# Tuning a nanobody against a bacterial Hpt domain

The target is a bacterial protein containing an Hpt (histidine phosphotransfer) domain. The nanobody sits across two helical segments and a neighbouring N-terminal loop, a surface that mixes hydrophobic side chains with histidines and charged residues.

Target sequence: MLNDQQGTQIMAPIFSDFLDEPGMPKIINMFLDEIPKRIAALELFFNEDNKDEFCKMIHQLKGAGGGYGFPMITRMASGIEKKFRVPKKEWKHEVQKNLEDFISTLHRIHAGKDISEDT

Starting nanobody: QVQLVESGGGLVQAGGSLRLSCAASGFTSYIFRMRWYRQAPGKEREWVAAIYLLVGETYYADSVKGRFTISRDNAKNTVYLQMNSLKPEDTAVYYCNVEAVDPDLTVNDYWGQGTQVTVSA

Here is the predicted structure of the unmutated complex.
């Protein structure tokens, strides 16, 4: 869908609301380190039509977002959960755009690890 | 067997341009993102740019924004770093990095050998 001749898009990273709190940077980095495997799992479950495991992963991310200072994770995961009410064979079509946006947001959050920060 | 091959380094005058390439091969895993790092003599290695291969989102260190562009070959696991308006402070060995998720969901980093970029005043 997004792979045209330009193929790339400059993005801004998203930083945790809690970066300046003592002890939080290490905890946040542990959460960020898990993002690649969580995205890989979401893609796998989506492609294999495994709604049950997909929903579990979305619910876990919804529960974790606010605690790590990423309220947009909780908000976007909640939006995906509302779409689970559709019949199973239609669920992928219903969530596909939301999933694309969610993964893009997770990439922006993960990218914060590489960006130099003052303190 | 996993291989990362960088190319395109060299000597260029300030204000000039170079294009680096990084070809990733032998991966049986999900390549999550590819990055460029650089290390100047006597300095710590620093991050330069990243691309997330699924969608093509790109990110840049402040020191290179507007001058460097990371891009990909849509058909392959190959990325490029177009470096314009080069400055002497860009002189460094440039390293390609691949972050991949293996089938068992283990996340691993892979590094190339580096390519030298030298920018003369």
């Amino acid at each position: 869908m997004l792979n045209d001749q330009q193929g790339t898009q400059i993005m801004a990273p998203i930083f945790s609301d809690f970066l300046d709190e003592p002890g939080m940077p290490k905890i946040i980095n542990m959460f960020l380190d898990e993002i690649p495997k969580r995205i890989a799992a979401l893609e796998l479950f989506f492609n294999e039509d495994n709604k049950d495991e997909f929903c579990k992963m979305i619910h876990q991310l919804k529960g974790a977002g606010g605690g790590y200072g990423f309220p947009m994770i909780t908000r976007m995961a909640s939006g995906i959960e509302k779409k689970f009410r559709v019949p199973k064979k239609e669920w992928k079509h219903e969530v596909q755009k939301n999933l694309e946006d969610f993964i893009s947001t997770l990439h922006r959050i993960h990218a914060g690890k590489d960006i130099s920060e003052d303190t | 067997q996993v291989q990362l091959v960088e190319s395109g380094g060299g000597l260029v005058q300030a204000g000039g341009s170079l294009r680096l390439s990084c070809a990733a091969s032998g991966f049986t895993s999900y390549i999550f993102r590819m990055r460029w790092y650089r290390q100047a003599p006597g300095k710590e290695r620093e991050w330069v740019a990243a691309i997330y291969l699924l969608v093509g989102e790109t990110y840049y260190a402040d020191s290179v924004k507007g001058r460097f562009t990371i891009s990909r070959d849509n058909a392959k696991n190959t990325v490029y770093l177009q470096m314009n308006s080069l400055k002497p402070e860009d002189t460094a060995v440039y390293y390609c990095n691949v972050e991949a998720v293996d089938p068992d969901l283990t996340v691993n980093d892979y590094w190339g050998q580096g390519t030298q970029v030298t920018v003369s005043a």

Every structure and binding outcome here is computed, and none has been measured. Numbering runs sequentially along each chain, without an antibody scheme. Target residues are always introduced as such, and all others belong to the nanobody. Each candidate is built on the best design so far, called the baseline.

## 1. R33N and E57L

Versus the starting baseline, R33N with E57L is predicted to bind better. In CDR1, R33 lies against target H110 and forms a salt bridge with target D114, whereas N33 only grazes that histidine. In CDR2, E57 hydrogen bonds to target S104 and H107, while L57 rests against target Q9 and M11.

Leucine may suit the methionine's greasy side chain, and V55 also gains contact with target H107, but neither substitution can be credited alone. Both carry forward.

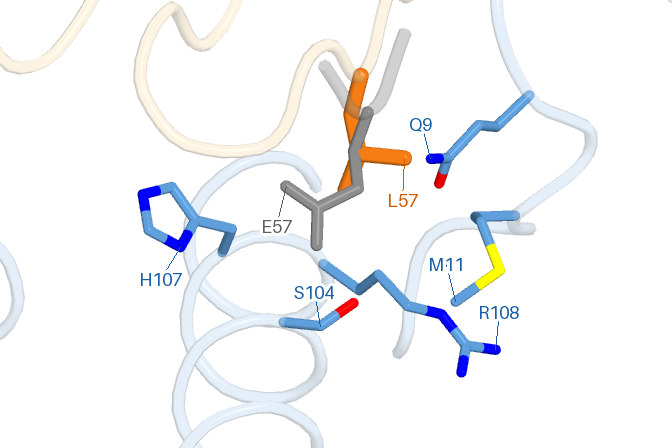
E57L beside target Q9, M11, S104 and H107, with the old side chain gray, the new one orange and target residues blue. Throughout, dashed lines are the polar contacts of just the one model drawn; some don't hold up in repeat predictions, and the text doesn't count them.

## 2. V55A

With V55A in place, predicted binding falls. This CDR2 position touches target H107 as either valine or alanine, and its neighbours even gain contacts. Alanine may fill the space less well, though the contacts alone don't explain the drop. V55 stays.

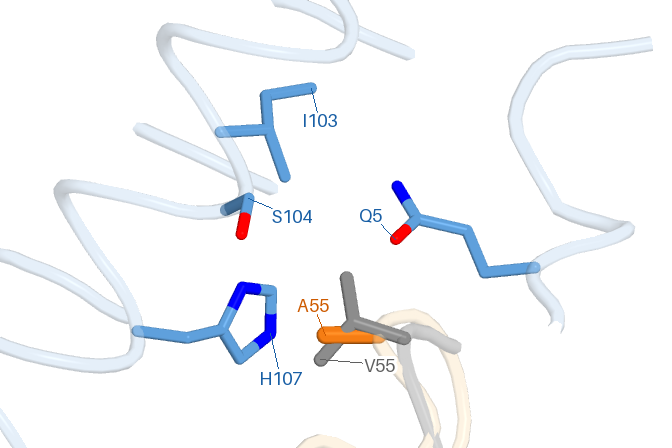
V55A near target I103, S104 and H107.

## 3. E99R

Applied to this binder, E99R is predicted to be highly detrimental to binding. E99, in CDR3, only brushes target P36 and H110, yet the variant has no reliable placement on the target. A longer side chain of opposite charge may be hard to accommodate here, so glutamate is kept.

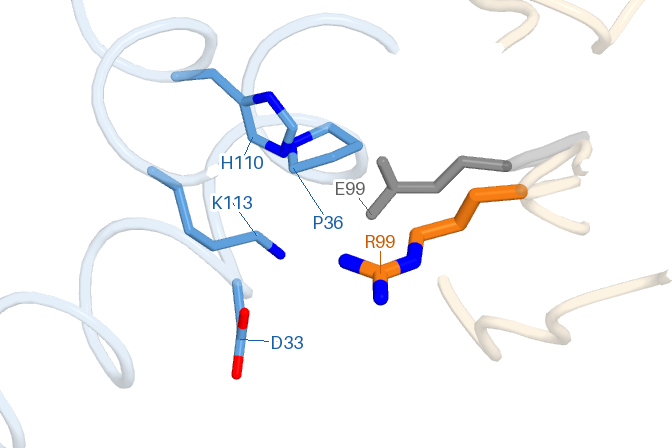
E99R laid onto the earlier design's pose, near target P36, H110 and K113.

## 4. F32L

The F32L change seems to hurt modelled binding badly. In CDR1, F32 spans both helical segments, touching target P36, I39, H107 and H110. With leucine, no convincing complex emerges. Leucine is still hydrophobic, which suggests that the ring's size and flat shape matter. F32 remains.

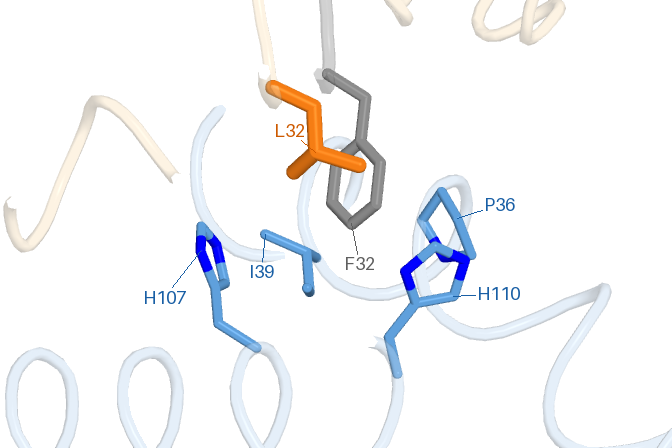
F32L among target P36, I39, H107 and H110.

## 5. L57I and Y59F

Predicted binding by the L57I and Y59F variant trails that of the baseline. I57 keeps leucine's contact with target M11 but loses target Q9. Also in CDR2, F59 lacks the hydroxyl with which tyrosine can bond to the target M11 backbone. Y52 loses its bond to the target A111 backbone too. Either substitution could be responsible, and neither is kept.

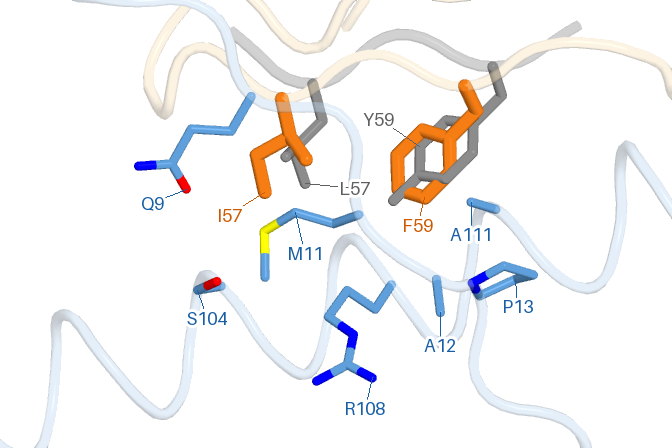
L57I and Y59F near target Q9, M11, P13, R108 and A111.

## 6. F32H

F32H is expected to leave the nanobody far less able to bind. Phenylalanine's packing between the helices gives way to an uncertain binding arrangement. Histidine is aromatic but smaller and more polar, so it is probably a poor partner for target P36 and I39. The baseline stands.

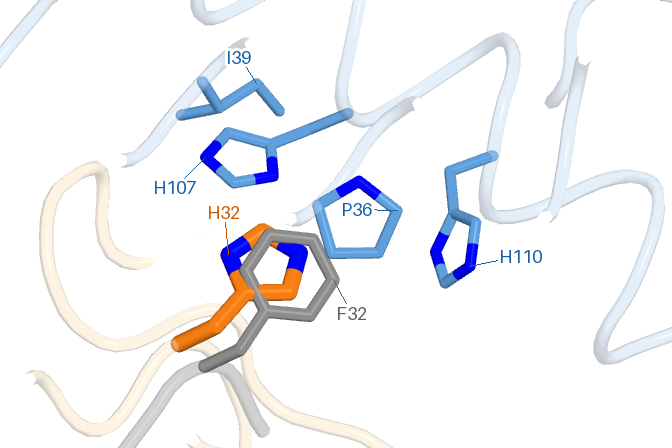
F32H beside target P36, I39, H107 and H110.

## 7. Y30K and G56L

Versus the baseline, Y30K with G56L is predicted to bind worse. In CDR1, K30 trades tyrosine's contact with target A40 for a salt bridge to target E43. In CDR2, where glycine hardly reaches target T8, L56 leans on it and makes a backbone hydrogen bond with target Q9.

These gains may be outweighed elsewhere, since Y52 loses its bond to target A111 and V101 in CDR3 leaves target K37. The pair is dropped.

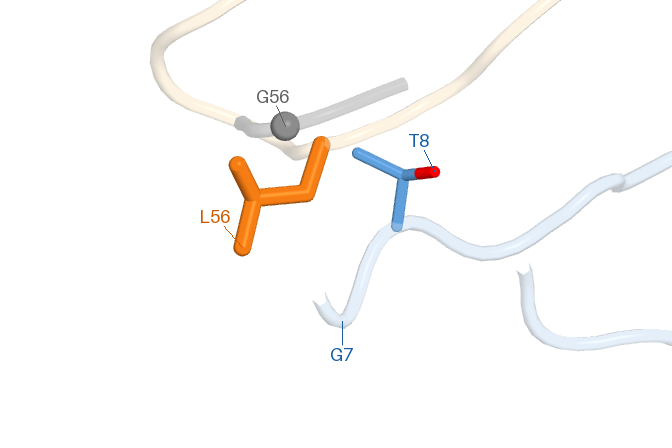
G56L next to target G7 and T8.

## 8. Y59F

With Y59F alone in place, computed binding falls. The ring still meets target P13 and A111, and it picks up packing against target M11 and R108 while leaving target I115. The hydrogen bond to the target M11 backbone disappears. This isolates half of candidate 5 and suggests that the hydroxyl is worth more than the new packing. Y59 stays.

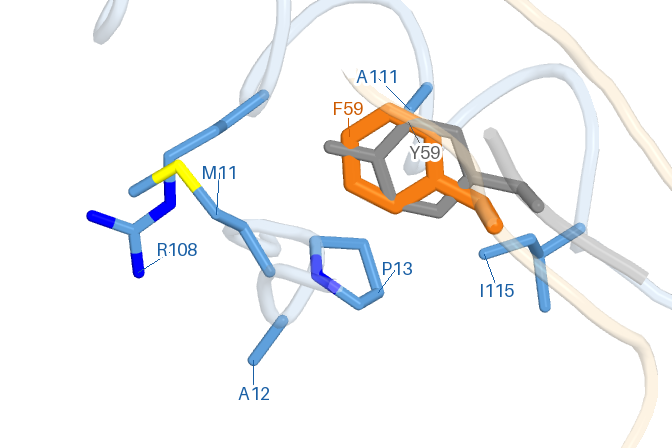
Y59F among target M11, P13, R108, A111 and I115.

## 9. F32L and Y52Q

Applied together, F32L and Y52Q are predicted to be severely detrimental to binding. Y52, in CDR2, normally nestles against target H107, H110 and A111, hydrogen bonding to the latter two. Without the two rings, the nanobody cannot be placed reliably. F32L already does comparable damage alone, so this discarded pair says little about glutamine.

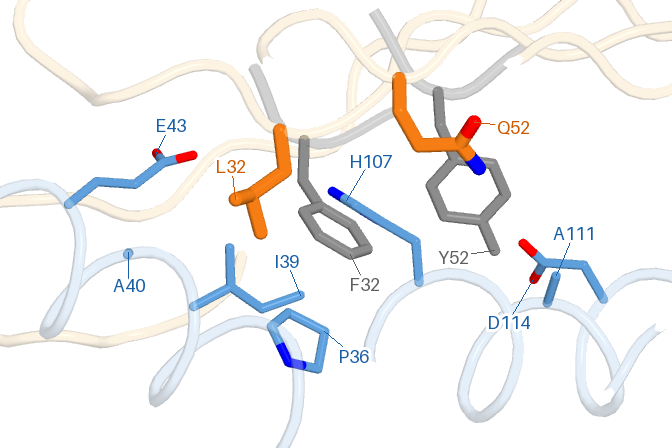
F32L and Y52Q near target P36, I39, H107 and A111.

## 10. L54R

The L54R change appears to hurt a great deal in the prediction. L54 in CDR2 makes only glancing contact with target E43, I103 and H107. Arginine could in principle pair with that glutamate, but no dependable complex results. Its bulk or charge may fit poorly beside the isoleucine, and L54 is retained.

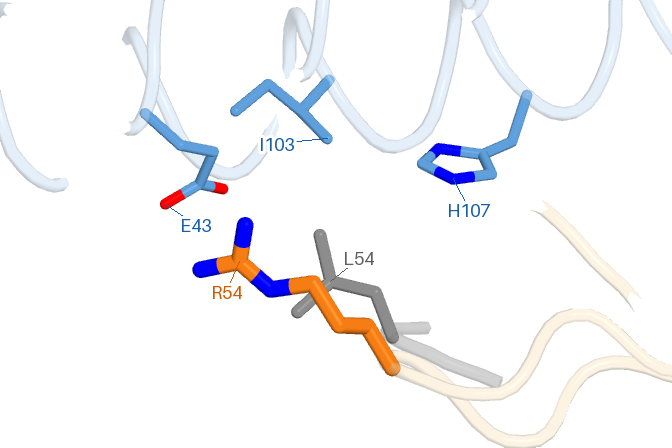
L54R laid onto the earlier design's pose, beside target E43, I103 and H107.

## 11. G56F and Y59H

Computed binding by the G56F and Y59H variant lags far behind the baseline. A bulky ring replaces the glycine near target T8, and a shorter ring replaces the tyrosine that reaches the target M11 backbone. The resulting arrangement is too uncertain to give new contacts, and the two effects cannot be separated. Neither carries forward.

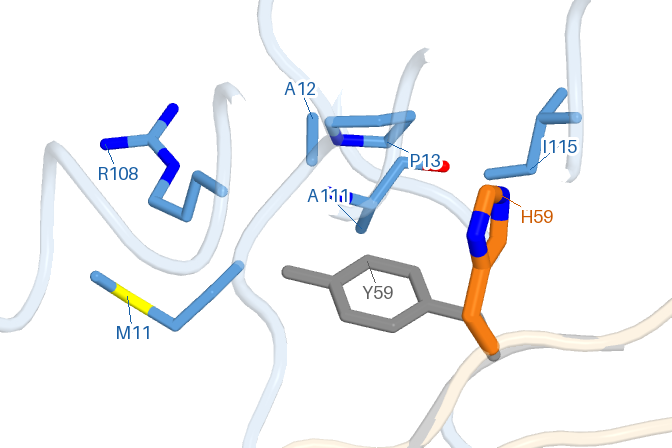
Y59H laid onto the earlier design's pose, near target M11, P13 and A111.

## 12. Y30T and Y59H

Y30T with Y59H is expected to leave the nanobody less able to bind. T30 loses target A40 and finds no stable partner. H59 keeps target P13 and A111 but hydrogen bonds to target D114 instead of target M11, and the nanobody shifts. The new bond may be a poor replacement for the tie to the loop, although Y30T could also contribute. Both are dropped.

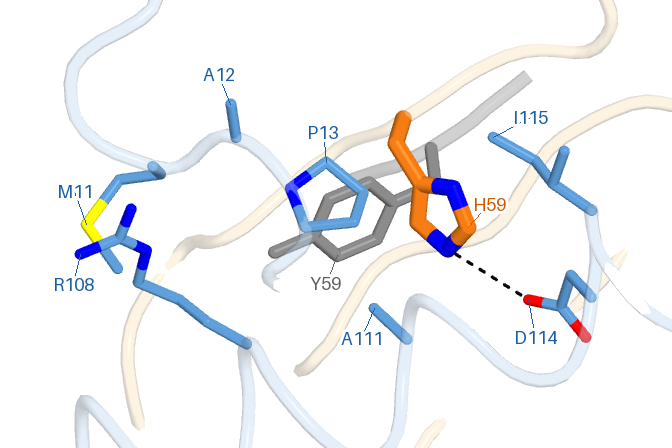
Y59H near target M11, P13, A111 and D114.

## 13. Y30V

Versus the baseline, Y30V is predicted to bind about equally well. Valine gives up target A40 and makes no lasting contact. As the nanobody shifts, CDR3 exchanges V101's contact with target K37 for one between L105 and target A41. The Y30 ring therefore looks dispensable, but with nothing gained, the baseline is unchanged.

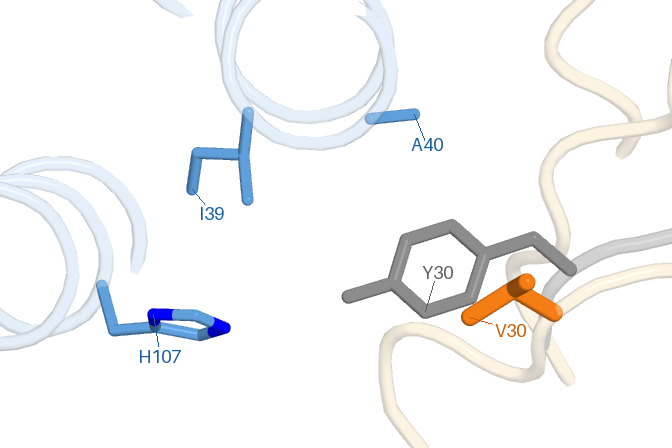
Y30V near target I39, A40 and H107.

## 14. A50R

With A50R in place, predicted binding rises. Alanine at this CDR2 position scarcely reaches target D114. Arginine lies against that aspartate, forms a salt bridge with it and hydrogen bonds to target H110. Its reach and positive charge probably explain the gain, restoring a kind of pairing that R33 made in the starting design. R50 joins the baseline.

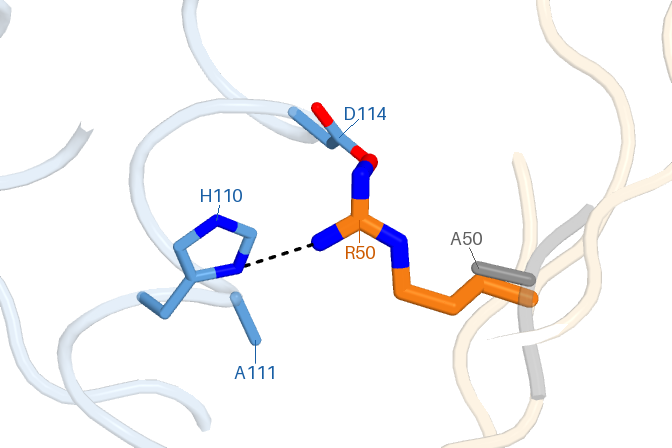
A50R beside target H110, A111 and D114.

## 15. Y59H

Applied to the updated baseline, Y59H is predicted to be strongly detrimental to binding. Tyrosine's contacts with target M11, P13 and A111 vanish, leaving histidine just skimming target I115. The nanobody moves, and R50 loses its hydrogen bond and salt bridge. Y59 thus seems to help position its neighbours, and it stays.

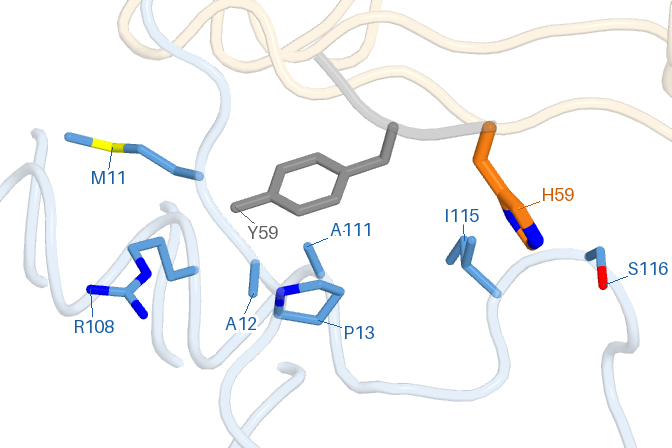
Y59H near target M11, P13, A111 and I115.

## 16. V55T

The V55T change seems to help modelled binding. Valine touches target H107 and bonds through its backbone to target Q9. Threonine gives up that bond, but sits against target I103, S104 and H107 and hydrogen bonds to the histidine. Unlike alanine, it preserves valine's branched shape, and its hydroxyl likely suits this partly polar patch. T55 carries forward.

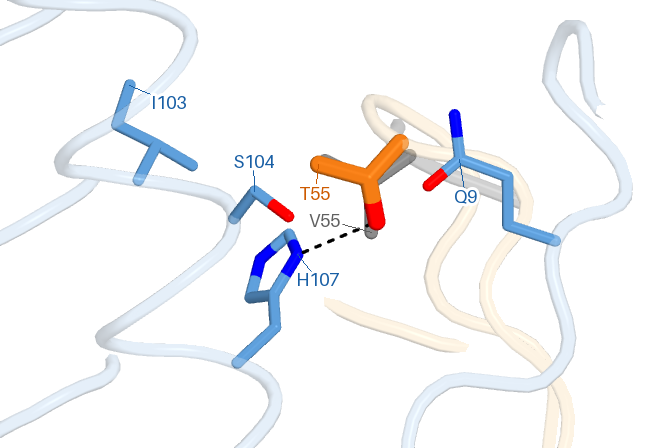
V55T among target Q9, I103, S104 and H107.

## 17. F32I

Predicted binding by the F32I variant falls far short of the baseline. Phenylalanine here reaches target I35, P36, I39, H107 and H110, while isoleucine retains only target P36. A compact, branched side chain apparently cannot bridge the helices as the broad ring does, so F32 is kept.

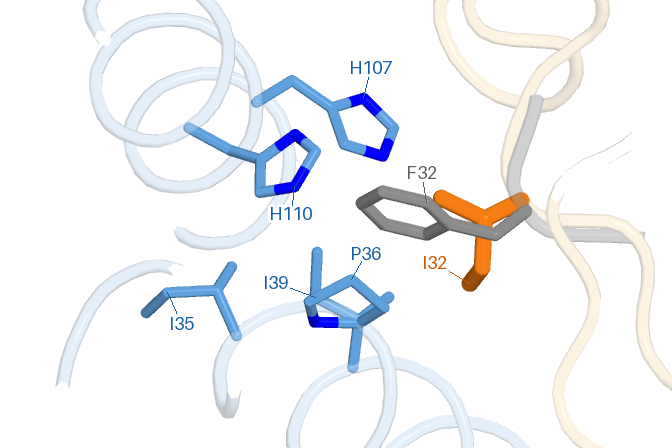
F32I among target I35, P36, I39, H107 and H110.

## 18. Y52L

Y52L is expected to leave the nanobody much less able to bind. Leucine's side chain cannot reproduce tyrosine's hydrogen bonds to target H110 and the target A111 backbone, and no trustworthy placement is found. Y52 appears important in its own right and stays, though the roles of ring and hydroxyl are not separated.

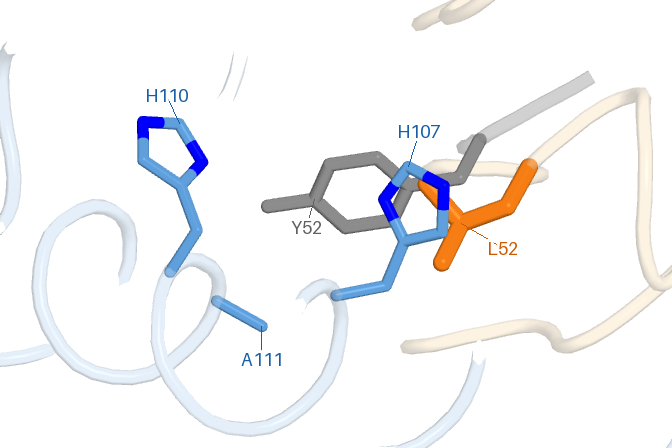
Y52L beside target H107, H110 and A111.

## 19. L54P and T55L

Versus the baseline, L54P with T55L is predicted to bind far worse. P54 touches target H107 in place of target E43 and I103. L55 meets target M11, H107 and R108 but lacks threonine's hydrogen bond. The nanobody shifts, and F32 loses target I39. Proline's backbone constraint, leucine's bulk or the missing hydroxyl could each contribute. Neither substitution is kept.

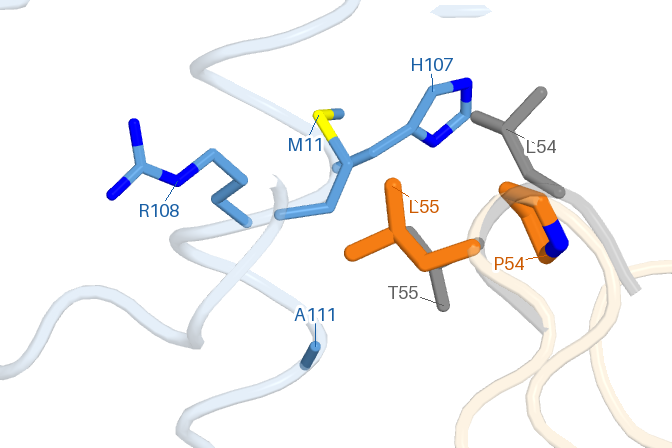
L54P and T55L near target M11, H107 and R108, with the old binder laid onto the new pose.

## The best design

Candidate 16 is the overall best, carrying R33N, A50R, V55T and E57L. It is predicted to bind far better than the starting nanobody, with a confidently modelled interface.

Final sequence: QVQLVESGGGLVQAGGSLRLSCAASGFTSYIFNMRWYRQAPGKEREWVARIYLLTGLTYYADSVKGRFTISRDNAKNTVYLQMNSLKPEDTAVYYCNVEAVDPDLTVNDYWGQGTQVTVSA

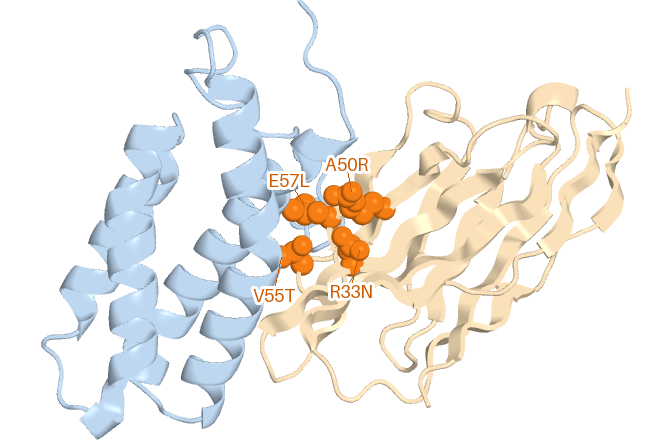
The whole final complex, with the target pale blue, the nanobody pale orange and side chains that differ from the start as orange spheres.

## What this target wants from a binder

The predictions favor three aromatic anchors: phenylalanine at 32 between the helices, tyrosine at 52 against target H107, H110 and A111, and tyrosine at 59 reaching the target M11 backbone. Around them, they favor a long, positive arginine at 50 for target D114 and a small, hydroxyl-bearing threonine at 55 for target H107. N33 and L57 are supported only as a pair. Framework W47 and CDR3 residues V101 and V107 add packing but remain untested, while position 30 tolerates valine.

The predictions argue against smaller or aliphatic replacements at 32 and 52, phenylalanine or histidine at 59, alanine at 55, and arginine at 54 or 99. Proline at 54 and bulky residues at 55 or 56 also deserve caution, although they appear only alongside other substitutions.